# Swapping side chains on a minibinder for a four helix bundle protein

A tyrosine stands out on the last helix of the target, a four helix bundle protein from Bacteroidota, among nonpolar and charged neighbours. A 74-residue minibinder is modelled against this site. Every verdict on binding comes from a computed assessment of a computed structure, with nothing measured.

Target sequence: MAKVERFEDLKIYQQAISIAIDIYKMFAEGNVKIDYGTRDQMQRAAMSISNNIAEGFEYDNNADFIRFLKYAKGSAGELRNQLYVLKELKMIDDAYYQNKYDELIQLSRQLAAFSKYLKNRQPNNN

Starting binder: EKYSGELFKTAKEAYEEAKKAVEAGDKELLRELPDRSQGLEEEAHGAMEALLSGDKEKQKDALEFLKEKAEKEQ

This is the structural model for those sequences.
């Protein structure tokens, strides 16, 4: 009996969602005051990580999944860069910045690792 | 949040634990595998993610990959 396959079960997806929620809360709680354009860009970058994982998964083939995992990794890098700017502007404290930095680096490594596994394997949907 | 628990030291250890988790259908153990595999070769680390998606054929393929890595370690 085949088990239903879902992107929600992936660890990389769950981590991406957790990070996105933290970014939305960071702005919603009012402790970071910055122009709306920057806020919008950061929230979009945060959501793009999980969006790309989900979209790549749903194409149901390794070539597309690998490409979208690269896009997800790109978005993780974009968000990490934006958080660095907020830290340098003193809009977030060093501890919060370091925590998100570590989570994003970890996620980036997992995205790269999973992509490499998929590239070197011949799964059923290829 | 960063994983702080015990990491796998060898591909053999990782394979044995992954096999147990899949055979038991233990979702908590399965979700720990990517975090516990951070010290392994990149492809072995990446294989753990395939175990989570729930497709039995993809799980079998990932376990066979991990078994091959464990056998090469000697």
């Amino acid at each position: 009996m085949a088990k239903v396959e879902r992107f929600e079960d992936l660890k990389i997806y769950q981590q991406a969602i957790s990070i996105a929620i933290d970014i939305y809360k960071m702005f919603a709680e009012g402790n970071v005051k910055i122009d709306y354009g920057t806020r919008d860009q950061m929230q979009r970058a945060a959501m793009s990580i999980s969006n790309n994982i989900a979209e790549g998964f749903e194409y149901d083939n390794n070539a597309d999944f690998i490409r979208f995992l690269k896009y997800a990794k790109g978005s993780a890098g974009e968000l990490r860069n934006q958080l660095y700017v907020l830290k340098e502007l003193k809009m977030i404290d060093d501890a919060y910045y370091q925590n998100k930095y570590d989570e994003l680096i970890q996620l980036s490594r997992q995205l790269a690792a999973f992509s490499k596994y998929l590239k070197n394997r011949q799964p059923n949907n290829n | 949040e960063k994983y702080s628990g015990e990491l796998f030291k060898t591909a053999k250890e990782a394979y044995e634990e992954a096999k147990k988790a899949v055979e038991a259908g233990d979702k908590e153990l399965l979700r720990e595998l990517p975090d516990r595999s951070q010290g392994l070769e990149e492809e072995a680390h990446g294989a753990m993610e395939a175990l989570l998606s729930g497709d039995k054929e993809k799980q079998k393929d990932a376990l066979e990959f991990l078994k091959e890595k464990a056998e090469k370690e000697q």

Each trial alters the incumbent, the best design so far, and its swaps carry forward only if the variant scores above it.

1. What follows from swapping F to Y at position 65, where the binder's fourth helix rests against target Y117? Predicted affinity falls sharply. The tyrosine touches target Y117 and R121, and binder H45 gains a hydrogen bond to target Q110, but binder D61 loses its salt bridge to R121. The added hydroxyl may disturb this corner of the interface.

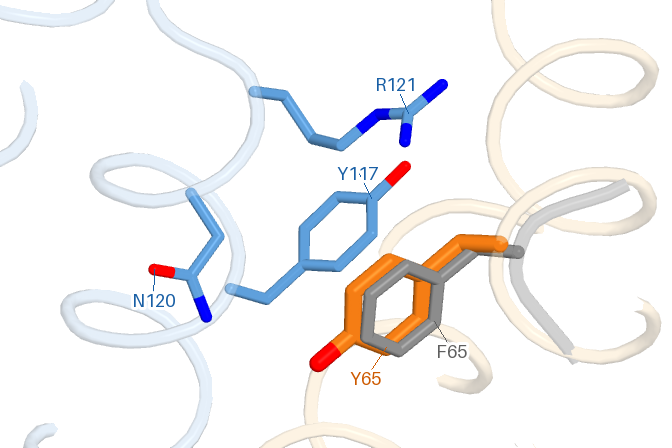
F to Y at position 65, with the old side chain gray, the new one orange, and target Y117, N120 and R121 blue. The close-ups each come from a single predicted structure, whose polar contacts are dashed; the description keeps to bonds found in a majority of the models.

2. Binder E42, in the third helix, touches target A113 and forms a salt bridge with target K116. How does E to Y at position 42 fare? The variant scores far below the incumbent and has no reliable modelled placement. A bulky, neutral ring may be a poor substitute for an acid beside this positively charged stretch.

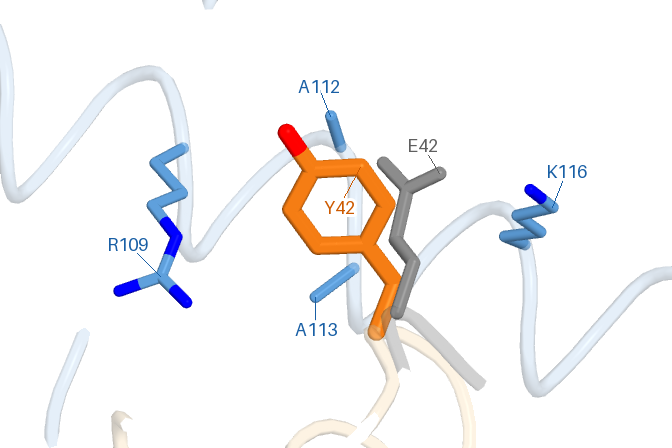
E to Y at position 42, with target R109, A113 and K116.

3. What does P to V at position 34 do, given that this second-helix proline lies against target K11? It is predicted to be very harmful. The binder's placement becomes uncertain, so there are no new contacts to interpret. Proline's ring may set a local backbone shape that valine cannot reproduce.

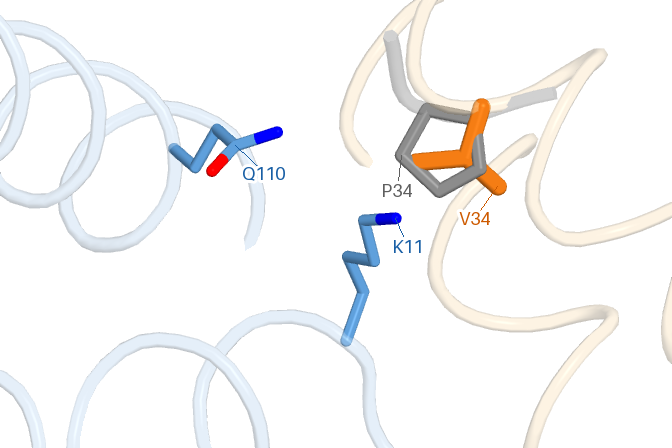
P to V at position 34, overlaid on the incumbent's pose near target K11 and Q110.

4. Binder E49, in the third helix, nestles among target L10, K11, I12 and F114 and hydrogen bonds to the backbone of K11 and I12. What comes of E to R at position 49? A much weaker binder is expected, and no trustworthy complex emerges. A carboxylate can accept hydrogen bonds from backbone amides, a role the longer, positive arginine probably cannot fill.

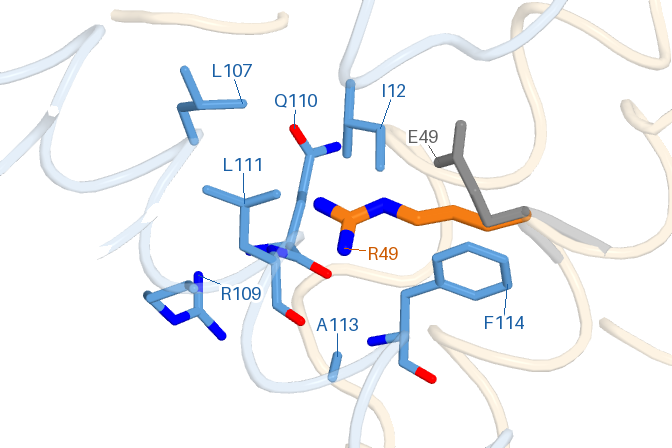
E to R at position 49, overlaid on the incumbent's pose near target I12, Q110 and F114.

5. At the end of the third helix, binder S53 touches target E5. What is the effect of S to I at position 53? Predicted affinity rises, and this variant becomes the incumbent. Isoleucine keeps the E5 contact and reaches target L10 and F57, although binder D61 eases away from target R121. Covering nonpolar surface beyond serine's reach likely explains the gain.

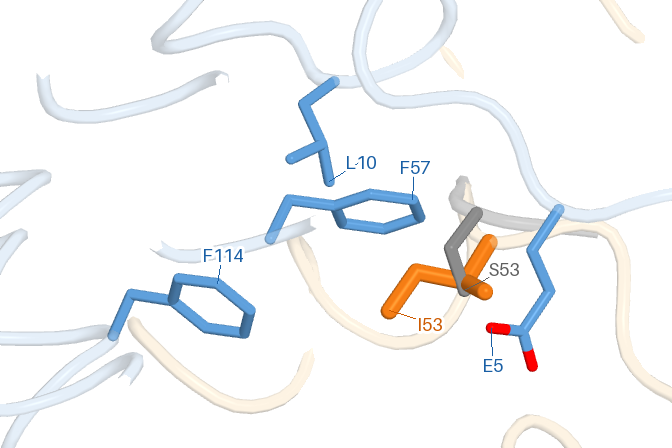
S to I at position 53, with target E5, L10 and F57.

6. How does E to M at position 42 compare, replacing the glutamate that meets target A113 and pairs with target K116? Predicted affinity drops steeply, leaving no dependable pose. Flexible methionine shares the fate of tyrosine, which suggests that the loss of charge, or a large nonpolar group, is the difficulty.

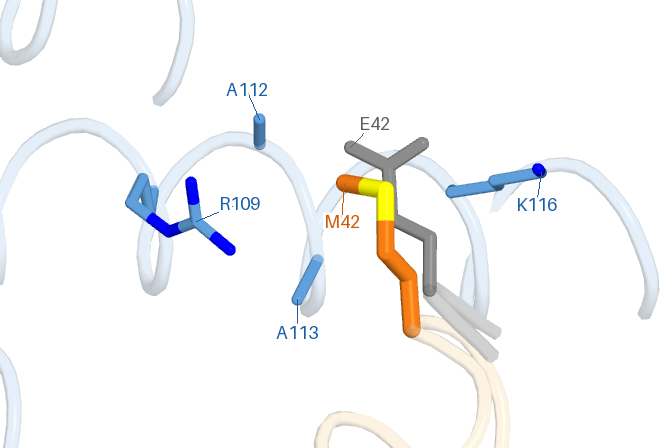
E to M at position 42, with target R109, A113 and K116.

7. Binder A47, in the third helix, sits against target Y117. What happens with A to F at position 47? The design is expected to be a far weaker binder, and it cannot be placed with confidence. The space beside the tyrosine probably accommodates a methyl group but not a phenyl ring.

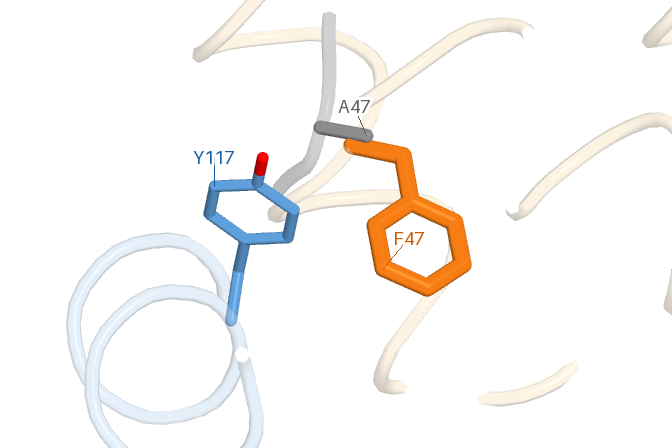
A to F at position 47, with target Y117.

8. At the binder's N-terminus, E1 hydrogen bonds to target N99 and lies near the like charge of target E103. Does E to Q at position 1 matter? The swap is predicted to be harmless but brings no clear gain, so it is not kept. Glutamine makes a backbone hydrogen bond with E103, and binder H45 gains a hydrogen bond to target Q110. A chain end may be too mobile for such exchanges to count.

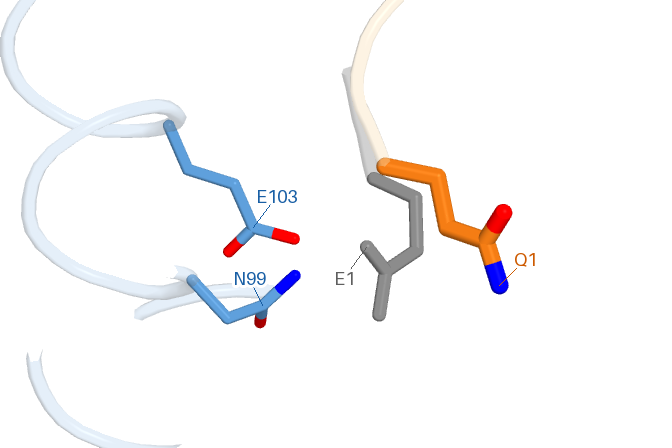
E to Q at position 1, with target N99 and E103.

9. In the fourth helix, binder K58 forms a salt bridge with target E5, and binder A62 has a backbone hydrogen bond to target Y117. What results from K to I at position 58 with A to G at position 62? The pair scores well below the incumbent. Both new residues merely graze those partners. The lost charge pairing or glycine's tendency to loosen helices could be responsible, and this trial cannot separate them.

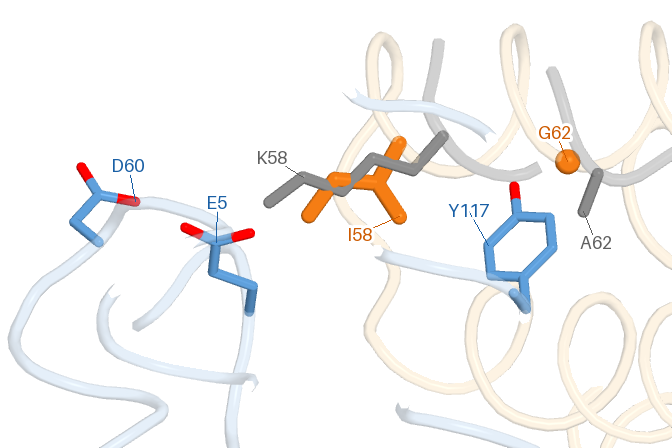
K to I at position 58 and A to G at position 62, with target E5, D60 and Y117.

10. Binder I53 contacts target E5, L10 and F57, while the backbone of binder A62 bonds to target Y117. What about I to V at position 53 with A to L at position 62? Predicted affinity plunges, and the modelled arrangement is unreliable. Valine may reach too little of the nonpolar patch, or leucine may crowd the tyrosine.

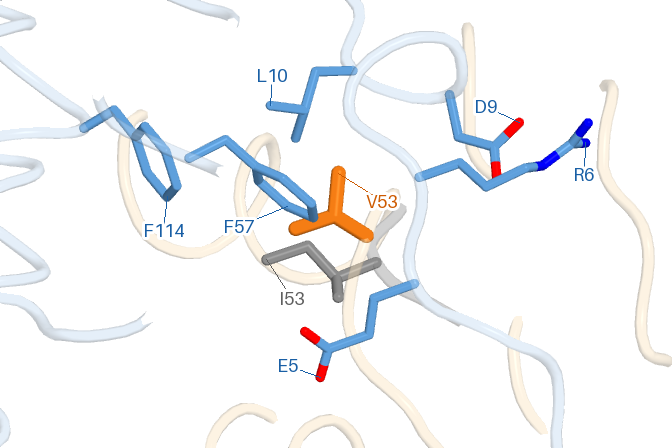
I to V at position 53, overlaid on the incumbent's pose near target E5, L10 and F57.

11. Binder Q38, in a loop, brushes target Q106 and R109, and binder E43, in the third helix, leans on target K116 and hydrogen bonds to target N120. How do Q to H at position 38 and E to Q at position 43 fare together? They are predicted to be strongly harmful. H38 hydrogen bonds to target Q106 and Q110, and Q43 keeps its partners while adding target Y117. However, binder E42, E49 and L52 lose packing against target K116, I12 and L10, respectively. Those losses, or the missing charge near K116, may outweigh the new bonds.

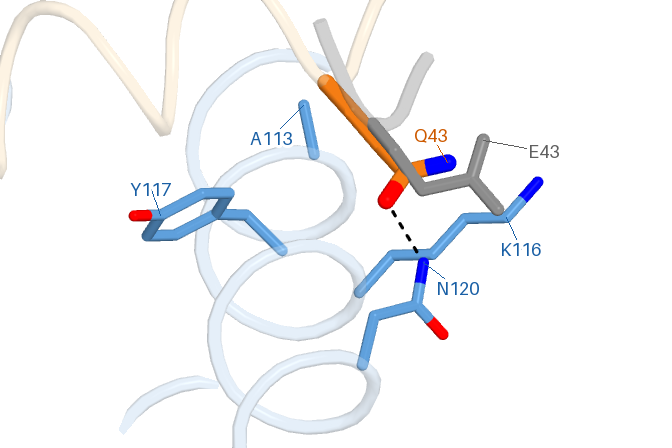
E to Q at position 43, with target K116, Y117 and N120.

12. Binder A47 abuts target Y117, and binder D61, in the fourth helix, now only skims target Y117 and R121. What does A to F at position 47 give alongside D to W at position 61? The variant scores far below the incumbent, without a credible pose. The phenylalanine alone did likewise in trial 7, so little can be inferred about the tryptophan.

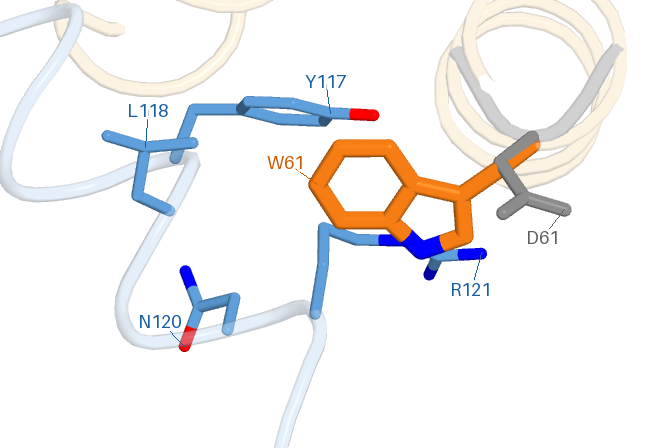
D to W at position 61, overlaid on the incumbent's pose near target Y117 and R121.

13. Binder E42 touches target A113 and pairs with target K116, and binder H45, a helical turn along, meets target Q110 and A113. What follows from E to D at position 42 with H to W at position 45? A stronger binder is expected, and both swaps join I53 in the incumbent. D42 keeps the A113 contact without the salt bridge, while W45 lies against Q110 and target I12, where binder E49 gives up its packing. The broad ring may cover I12 well while aspartate preserves the negative charge, but neither swap can be credited alone.

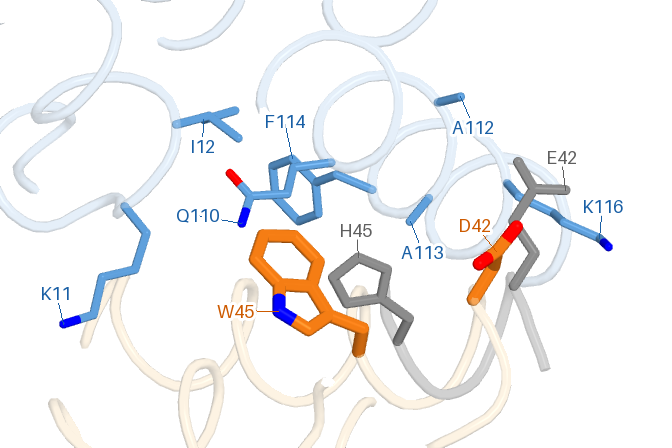
E to D at position 42 and H to W at position 45, with target I12, Q110, A113 and K116.

14. What is the effect of A to P at position 47, the small residue facing target Y117? Predicted affinity falls a long way. Proline still touches the tyrosine, but other contacts shift. Binder D42 trades target A113 for a salt bridge with target R109, binder E43 loses its hydrogen bond to target N120, and binder K58 loses a salt bridge with target D60. Proline probably distorts the third helix.

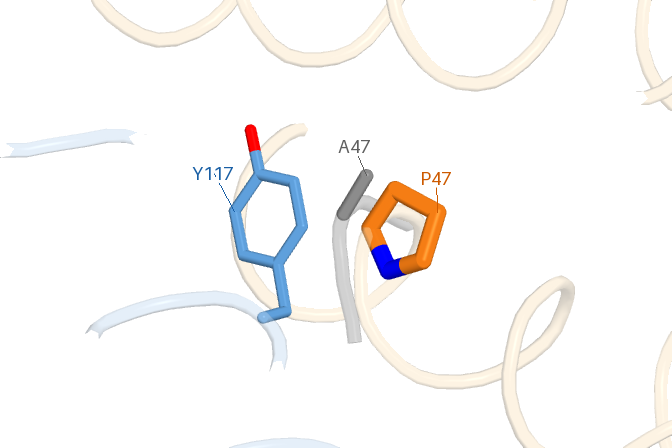
A to P at position 47, with target Y117.

15. Binder Q38 lightly touches target Q106, and binder A62 retains its backbone bond to target Y117. How does Q to I at position 38 with A to N at position 62 compare? It scores below the incumbent. I38 makes only glancing contact with target Q106 and Q110, N62 hydrogen bonds to Y117, and binder K58 loses its pairing with target D60. That loss may contribute, but the contacts do not show which swap is responsible.

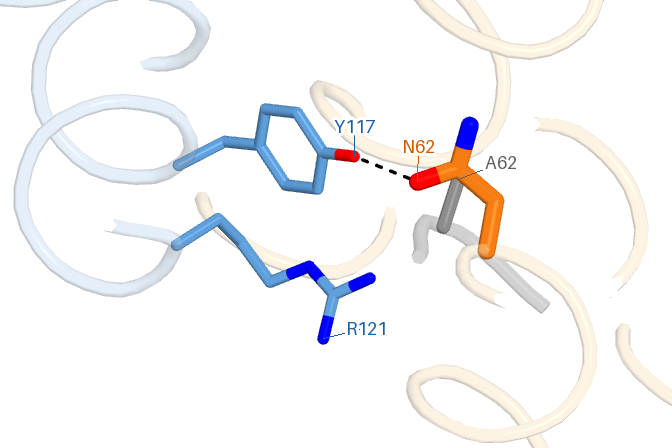
A to N at position 62, with target Y117 and R121.

16. Binder A50, in the third helix, rests on target Y117, and binder D55, in the following loop, touches target E5 despite their like charges. What comes of A to V at position 50 with D to E at position 55? The design is expected to bind much more weakly. V50 adds target F114, and E55 adds a backbone hydrogen bond to E5, with the like charges still close. Binder I53 moves from target F57 to target D9 and L10, and binder K58 loses its salt bridge to target D60. The larger side chains may push this end of the binder out of position.

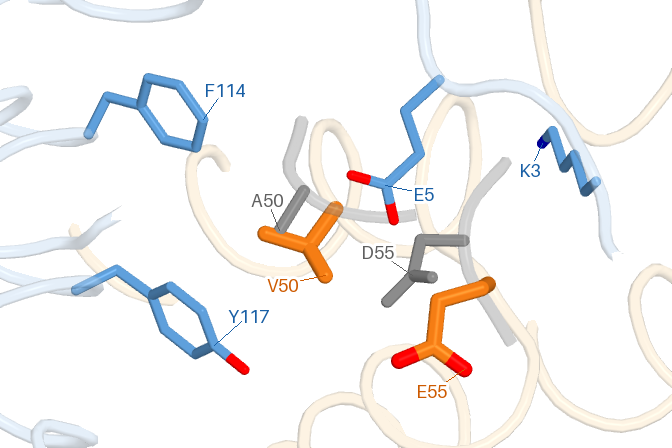
A to V at position 50 and D to E at position 55, with target K3, E5, F114 and Y117.

The best design overall carries S to I at position 53, E to D at position 42 and H to W at position 45. It scores far above the starting binder, and its interface is predicted with confidence.

Final binder: EKYSGELFKTAKEAYEEAKKAVEAGDKELLRELPDRSQGLEDEAWGAMEALLIGDKEKQKDALEFLKEKAEKEQ

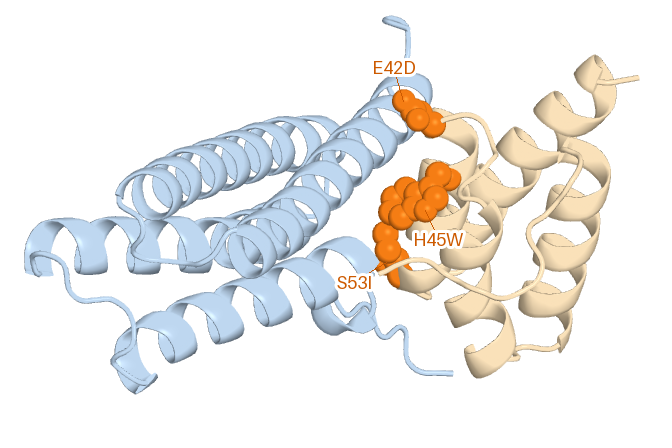
The whole final complex, with the target pale blue, the binder pale orange and the side chains that differ from the start as orange spheres.

The predictions favor a binder whose third helix carries most of the interface, with nonpolar bulk in selected places. Isoleucine at position 53 reaches target F57, and tryptophan at position 45, tested only alongside aspartate at 42, covers target I12. Around target Y117, they favor alanines at binder positions 47, 50 and 62 and phenylalanine at 65, although the evidence for 50 and 62 comes only from paired swaps.

They also favor an acid at position 42, even without a salt bridge to target K116, glutamate at 49 to bond with the backbone of target K11 and I12, and proline at 34 beside K11. Paired swaps give more tentative support to binder E43 near target K116 and N120, and to binder K58 between target E5 and D60. The changes they disfavor are bulk or proline at position 47, a hydroxyl on the ring at 65, and removal or reversal of the third helix's interface charges. Extra hydrogen bonds are no assurance of higher predicted affinity when existing contacts are displaced.